Q: Which surface of the target does this binder cover?
A: The target is a dynein light chain, a small subunit of the dynein motor complex. The binder, an antibody Fv, lies along a strand near the start of the chain, part of the helix that follows, and neighbouring loops. The surface mixes greasy patches with charged lysines and aspartates.

Q: What are the starting sequences?
The target: MAAYNKAVIKSVDLSDVMQQDAVDVAKEAVSRNVIERDIATYIKAEFDLKYSHTWHCVAGQNHGNYFTYEARHFIHFMLGHLSLLLFKAG
The starting heavy and light chains: VH: EVQLVESGGGLVQPGGSLRLSCAASGFSLRYQATHWVRQAPGKGLEWVASIRMRSGRTSYADSVKGRFTISADTSKNTAYLQMNSLRAEDTAVYYCARELLVFDVEGRTIISLLYWGQGTLVTVSS VL: DIQMTQSPSSLSASVGDRVTITCRASQSIISSVAWYQQKPGKAPKLLIYSTDTLESGVPSRFSGSRSGTDFTLTISSLQPEDFATYYCQQGRSYPPLTFGQGTKVEIK

Folding the sequences together gives this model.
Amino acid sequence: MAAYNKAVIKSVDLSDVMQQDAVDVAKEAVSRNVIERDIATYIKAEFDLKYSHTWHCVAGQNHGNYFTYEARHFIHFMLGHLSLLLFKAG
Amino acid sequence: EVQLVESGGGLVQPGGSLRLSCAASGFSLRYQATHWVRQAPGKGLEWVASIRMRSGRTSYADSVKGRFTISADTSKNTAYLQMNSLRAEDTAVYYCARELLVFDVEGRTIISLLYWGQGTLVTVSS
Amino acid sequence: DIQMTQSPSSLSASVGDRVTITCRASQSIISSVAWYQQKPGKAPKLLIYSTDTLESGVPSRFSGSRSGTDFTLTISSLQPEDFATYYCQQGRSYPPLTFGQGTKVEIK
């Protein structure tokens, strides 16, 4: 089971509290799940519950430096080697 | 490609003022903190100021507090350093840099400076 | 403010040498040190962040380590392009970010 210890912020448009929450939820997600889709589903579910619908999460090993200027409320970060993009659809 | 380009340096008398600009491309200043770091000729690096646009937080080194003001205009994707009451010891190359933010295993923040501009020289001399 | 005491201030070395540069923090800063390389007339370039993580594109001959409040940058086999000035920086206690005084690495 991979250890995902440090979170490196690549790009973010979230409050400081939500950034910390995203990192904390992602750490919990990887401690419970091995498959990237299950990790992403866990993170989405926690954010939908805490911050209301609708969030989306993409988890991968190297899905590039993806960024869309229309996204509001987003964070792109690395947790270890895992790339995570979490955003709210408008 | 990420770039930062400083401008506005020059020769100024003690007590004078200058405004430096840091034009960013390849990323938005809204999303990452911008820092100013200076280097006196033949000397080391000294952190000067930072701005985090989303929170509006600004921070300054004690050596410049009350004299320098950092700001940004997100519509122009440009940060500014207004320098007032300049002194000879403010003579330096001024760099702007984009923050790299890391959360450690215990959730503590660690700050490094990932992208740097080429620098702009400020000379304060009679 | 955290003071970073960097040593040596300069060193002379030959291509192929193992080079070690040390920074000591005035108090605990955990694993928050960054290392920068600066060539004459150029901006600093980030080599290592969080004490031991190489930035993208940095050759593997560079490494970082920590023992307590002592932090070390090591170049395992010095190359011609590595002659430069190196700075450490603590990133935990902010503001201010603070830098070591620099170490100039010169050709012997």
A: Residues are numbered sequentially along each chain. Structures and binding verdicts alike come from computed predictions of the interface, not from measurement.

Q: The first trial is light T53D, in CDR-L2. Thr53 only grazes the target's Lys6. Should I prioritize T53D when choosing which binders to make?
A: Yes, prioritize it; predicted binding rises by a large margin, and the swap is carried forward. Asp53 forms a salt bridge with Lys6, probably because its negative charge suits the lysine. Light Ser50 also gains a hydrogen bond to Lys6, and heavy Gly107 gains one from its backbone to the target's Gln20.

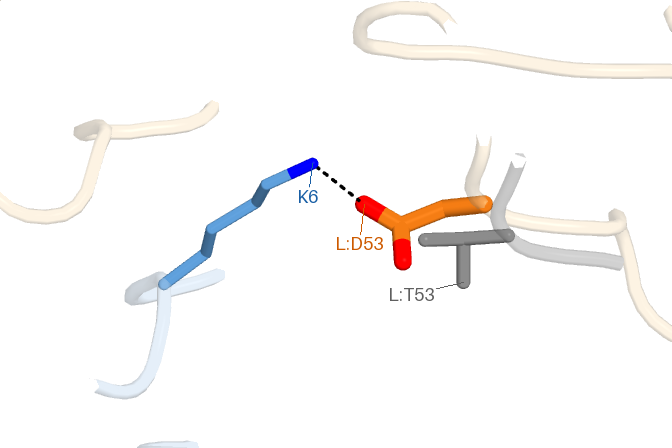
Light T53D beside the target's Lys6, with the old side chain gray, the new one orange and the target blue. Each close-up shows one of several predicted models, with close polar atoms joined by dashes; some don't hold up in repeat predictions, and the text doesn't count them.

Q: The next trial pairs heavy Q32H in CDR-H1 with heavy M53A in CDR-H2. Gln32 hydrogen-bonds to the backbone of the target's Lys10, while Met53 has no lasting contact. Would one anticipate this variant to bind the target less well than the incumbent?
A: No; better binding is predicted, and both swaps stay. His32 gives up the hydrogen bond and rests against the target's Ser11, while Ala53 still touches nothing steadily. These contacts don't explain the gain, and neither swap can claim it alone.

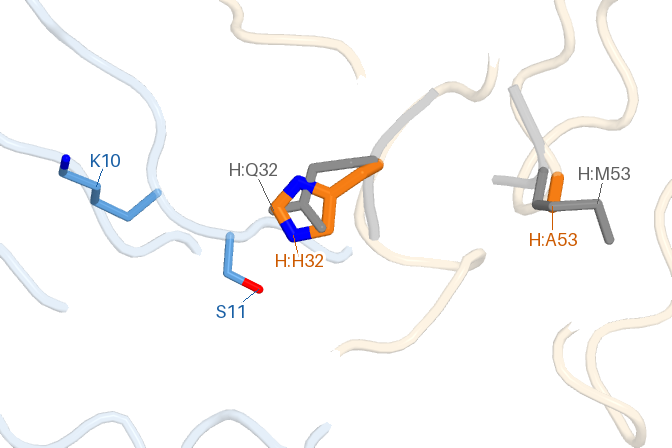
Heavy Q32H and M53A, with the target's Lys10 and Ser11.

Q: Now heavy L101V in CDR-H3 joins light D52Y in CDR-L2. Leu101 pairs backbone to backbone with the target's Ile9 and leans its side chain there too; Asp52 forms a salt bridge with Lys6. If the pair were adopted, would it be worth keeping for binding purposes?
A: No, predicted binding declines with it, and the incumbent stands. Val101 keeps both kinds of contact with Ile9, and heavy Phe103 newly touches the target's Gln19. Tyr52, though, has only a faint contact with Lys6. Losing that charge pairing is a likely cost, but the trial doesn't separate the two swaps.

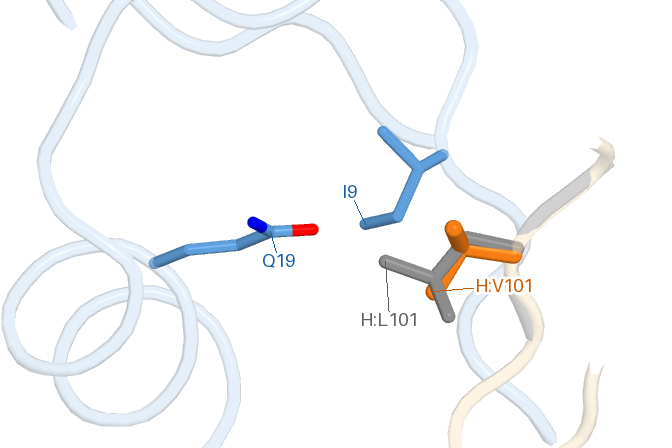
Heavy L101V, with the target's Ile9 and Gln19.

Q: Heavy R54K is a change in CDR-H2. Arg54 forms a salt bridge with the target's Asp13 and also lies against Asp13 and Leu14. How is the thermodynamic favourability of binding affected by R54K?
A: It is predicted to go down, so Arg54 stays. Lys54 keeps the salt bridge and adds a hydrogen bond to Asp13's backbone, but loses the contact with Leu14. Perhaps positive charge alone isn't enough here, and arginine's larger side chain covers this spot better.

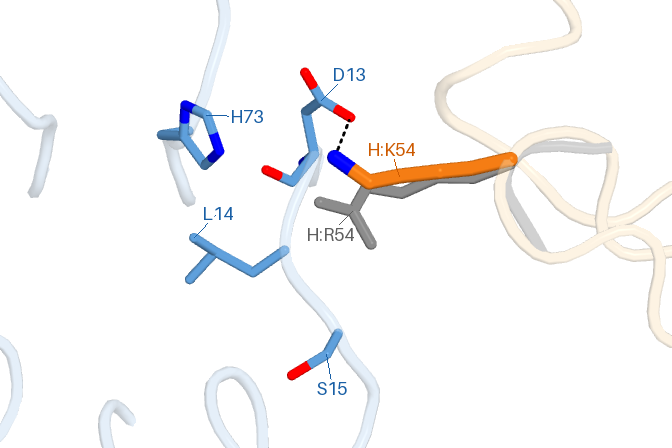
Heavy R54K, with the target's Asp13, Leu14, Ser15 and His73.

Q: Heavy L100W puts a large aromatic into CDR-H3. In the incumbent, Leu100 makes only slight contact with the target's Val8 and Ile9. How would L100W change the binder's engagement with the target?
A: It is predicted to weaken engagement severely, and it is dropped. The model finds no dependable placement for the variant, so there are no new contacts to interpret. Tryptophan's bulk may be too much for this position.

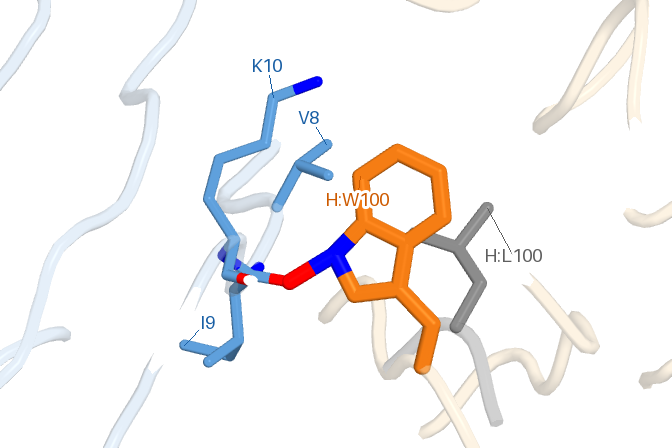
Heavy L100W, with the target's Val8, Ile9 and Lys10.

Q: Heavy G107L is also in CDR-H3. Gly107 has no side chain to offer, but its backbone hydrogen-bonds to the target's Gln20. Is G107L expected to be affinity-enhancing or affinity-reducing?
A: Expected to be reducing, and strongly; Gly107 remains. Leu107 keeps the backbone hydrogen bond and even adds contacts with the target's Asp24 and Lys27. The contacts therefore don't account for the loss. More touching does not guarantee a better prediction.

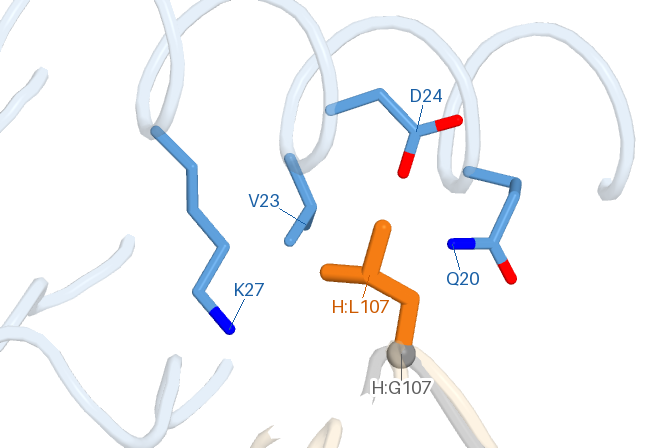
Heavy G107L, with the target's Gln20, Val23, Asp24 and Lys27.

Q: Heavy H32E and heavy R54V come together. His32 rests against the target's Ser11, and Arg54 holds its salt bridge with Asp13 and its contact with Leu14. Should I prioritize this pair when choosing which binders to make?
A: No, deprioritize it; predicted binding falls steeply, and neither swap is kept. Glu32 has only weak contact with the target's Lys10, Ser11 and Val12, and Val54 has none that lasts. An uncharged valine cannot pair with Asp13, which probably hurts, though the share due to Glu32 is unknown.

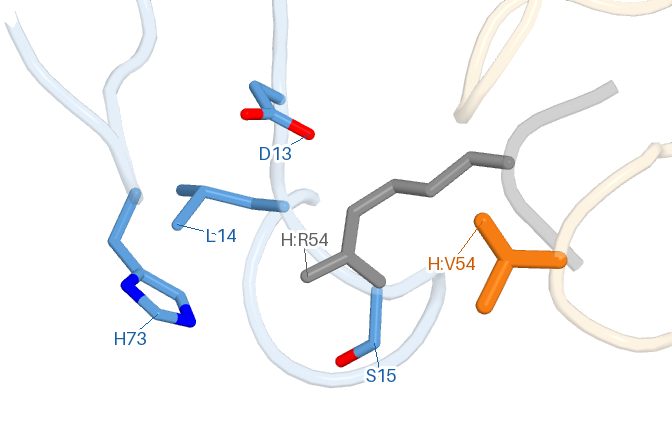
Heavy R54V, with the target's Asp13, Leu14, Ser15 and His73.

Q: Light Y49F removes a hydroxyl from a framework residue. Tyr49 has a slight contact with the target's Val8. Would one anticipate the Y49F variant to bind the target less well than the incumbent?
A: No, comparable binding is predicted, and the incumbent keeps Tyr49. Phe49 sits more firmly against Val8, without a matching gain. The hydroxyl seems to matter little here, as both side chains offer an aromatic ring to a greasy neighbour.

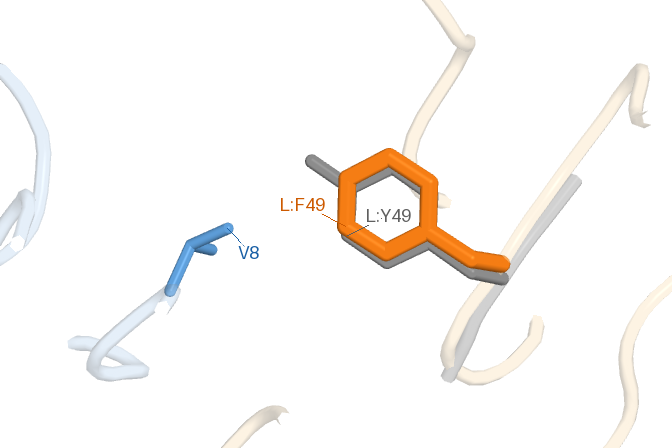
Light Y49F, with the target's Val8.

Q: Heavy Y31Q trades an aromatic in CDR-H1 for a smaller polar residue. Tyr31 lies against the target's Val12, Asp13 and Phe74, and its side chain hydrogen-bonds to the backbone of Tyr69. If Y31Q were adopted, would it be worth keeping for binding purposes?
A: Yes, predicted binding improves with it, and Gln31 joins the incumbent. Gln31 still touches Val12 and Phe74, but the contact with Asp13 and the hydrogen bond are gone. Heavy Ser28 now rests against Tyr69. The contact changes alone don't clearly explain the improvement.

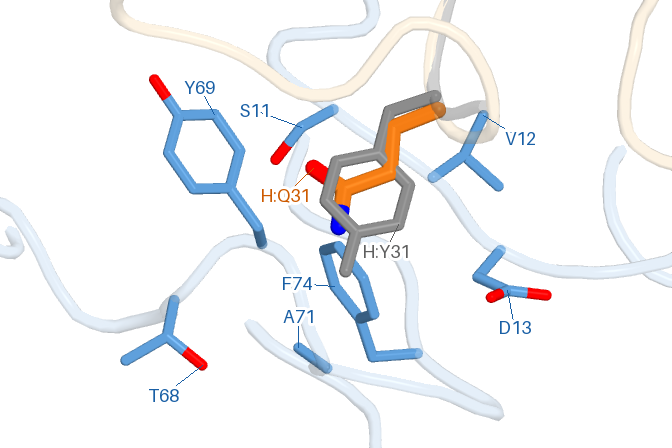
Heavy Y31Q, with the target's Ser11, Val12, Asp13, Thr68, Tyr69, Ala71 and Phe74.

Q: Light S50Q lengthens a CDR-L2 side chain. Ser50 sits against the target's Lys6 and hydrogen-bonds to it through both backbone and side chain. How is the thermodynamic favourability of binding affected by S50Q?
A: It is predicted to go down sharply, so Ser50 stays. Gln50 keeps only a weak contact with Lys6, although heavy Gln31 gains a hydrogen bond to the backbone of the target's Ala71. The larger side chain probably disturbs a close fit that serine allows.

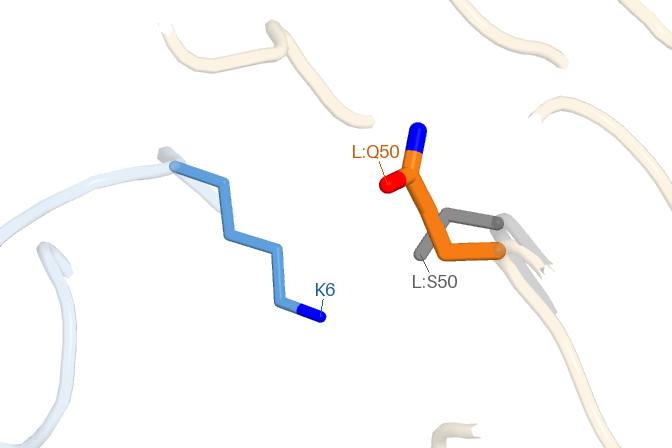
Light S50Q, with the target's Lys6.

Q: Heavy S28Q in CDR-H1 is tried with heavy R98L in CDR-H3. Ser28 rests against the target's Tyr69, and Arg98 only brushes Lys10. How would the pair change the binder's engagement with the target?
A: It is predicted to weaken engagement, and both swaps are dropped. Neither Gln28 nor Leu98 holds a steady contact. Elsewhere, heavy Gln31 pairs backbone to backbone with the target's Val12, and heavy Val105 reaches Tyr4. Losing the Tyr69 contact may outweigh those gains, but the swaps' effects can't be separated.

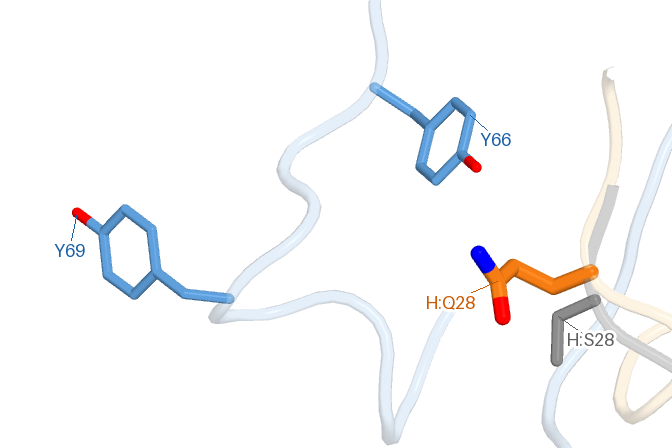
Heavy S28Q, with the target's Tyr66 and Tyr69.

Q: Light D53E keeps the negative charge in CDR-L2 but extends its reach. Asp53 forms a salt bridge with the target's Lys6. Is D53E expected to be affinity-enhancing or affinity-reducing?
A: Expected to be neither, and the incumbent keeps Asp53. Glu53 retains the salt bridge and also lies against Lys6, while heavy Val105 touches the target's Tyr4. The acid's charge seems to matter more than its length.

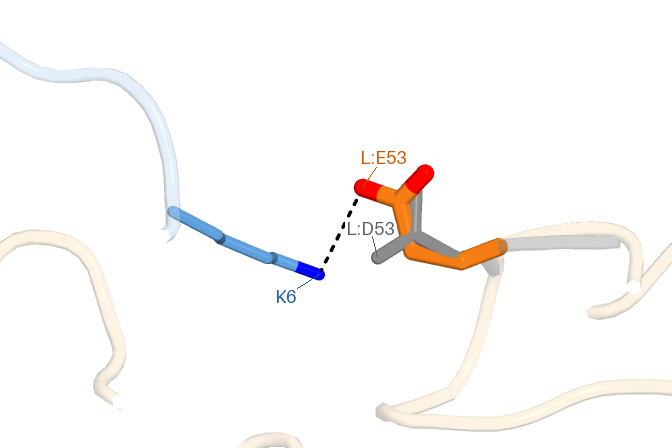
Light D53E, with the target's Lys6.

Q: Heavy F103V and heavy E106D both shorten side chains in CDR-H3. Phe103 pairs backbone to backbone with the target's Ala7 and covers Ile9, Gln20 and Val23; Glu106 has a passing contact with Lys27. Should I prioritize this pair when choosing which binders to make?
A: No, deprioritize it; predicted binding falls heavily, and both original residues stay. Val103 keeps the pairing with Ala7 but no longer reaches Gln20, and Asp106 has no lasting contact. Backbone hydrogen bonds from heavy Val105 to Lys27 and Gly107 to Gln20 vanish, though Arg54 gains one to Leu14's backbone. Valine probably fills the greasy patch less well, but Asp106 may contribute.

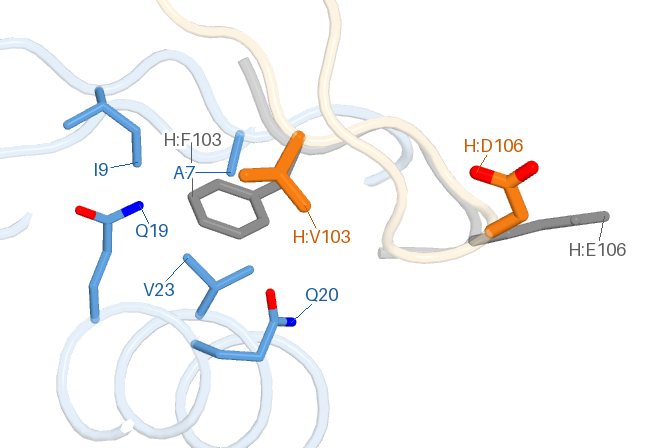
Heavy F103V and E106D, with the target's Ala7, Ile9, Gln19, Gln20 and Val23.

Q: Heavy F27V replaces an aromatic in CDR-H1. Phe27 has only marginal contact with the target's Tyr69. Would one anticipate the F27V variant to bind the target less well than the incumbent?
A: Yes, weaker binding is predicted, and Phe27 stays. Val27's contact with Tyr69 is just as marginal, but heavy His32 loses its place against Ser11. Phe27 may matter mainly by supporting its own loop, where valine offers less bulk.

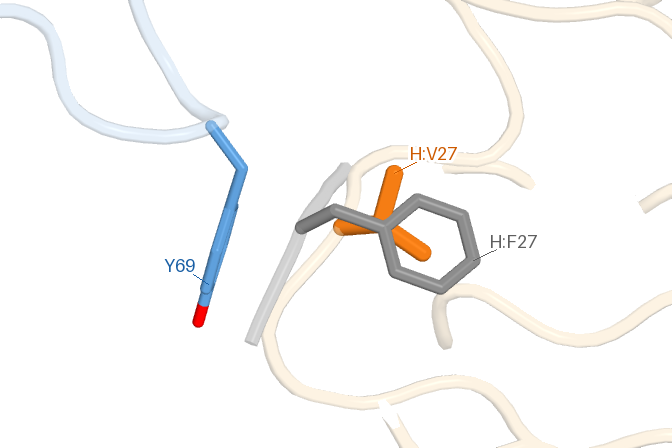
Heavy F27V, with the target's Tyr69.

Q: Light Y49F returns, now on an incumbent that carries heavy Gln31. Here Tyr49 rests firmly against the target's Val8. If Y49F were adopted, would it be worth keeping for binding purposes?
A: Not especially; predicted binding barely changes, and Tyr49 stays. This time Phe49 has the looser contact with Val8, the reverse of the earlier shift, yet the verdict is the same. The hydroxyl again appears dispensable.

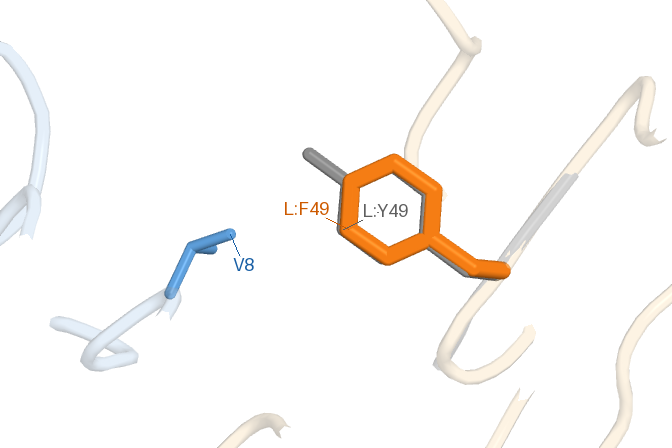
Light Y49F, with the target's Val8.

Q: Which design is the overall best?
A: It is the start plus light T53D and heavy Q32H, M53A and Y31Q, and it is predicted to bind far better than the start.
Its heavy and light chains: VH: EVQLVESGGGLVQPGGSLRLSCAASGFSLRQHATHWVRQAPGKGLEWVASIRARSGRTSYADSVKGRFTISADTSKNTAYLQMNSLRAEDTAVYYCARELLVFDVEGRTIISLLYWGQGTLVTVSS VL: DIQMTQSPSSLSASVGDRVTITCRASQSIISSVAWYQQKPGKAPKLLIYSTDDLESGVPSRFSGSRSGTDFTLTISSLQPEDFATYYCQQGRSYPPLTFGQGTKVEIK

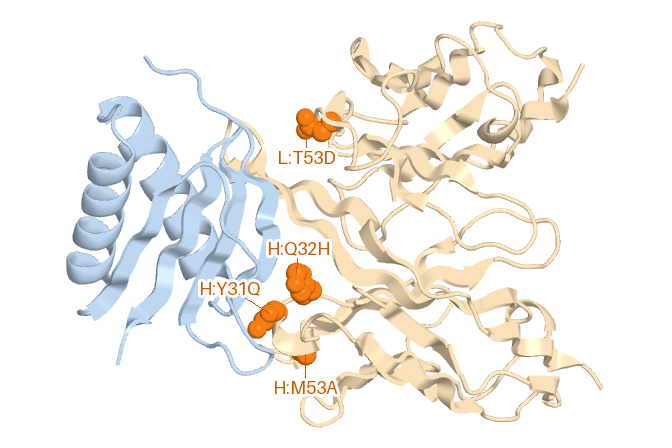
The whole final complex, with the target pale blue, the binder pale orange and the side chains that differ from the start shown as orange spheres.

Q: What does this target want from a binder?
A: The predictions favor acids facing Lys6. At light 53, aspartate and glutamate do equally well, and both outdo threonine by inference from the trials. Light Asp52 makes a similar salt bridge, though its replacement was tested only alongside another swap. Light 50 favors small serine over glutamine, and light 49 accepts either tyrosine or phenylalanine.

On the heavy chain, Arg54 suits Asp13 and Leu14 better than lysine does. Arg30 and Arg57 also form salt bridges, with Asp13 and Asp16, but were never varied. Phe103 covers the patch around Ile9, Gln20 and Val23, and a smaller side chain there looks risky, though that evidence comes from a paired trial. Position 31 favors glutamine over tyrosine, while Phe27 is worth keeping despite its slight contact.

What the predictions advise against is bulk at heavy 100 and 107, where tryptophan and leucine respectively do badly, and giving up charge opposite Lys6 or Asp13. Histidine at heavy 32 and alanine at heavy 53 come recommended only as a pair.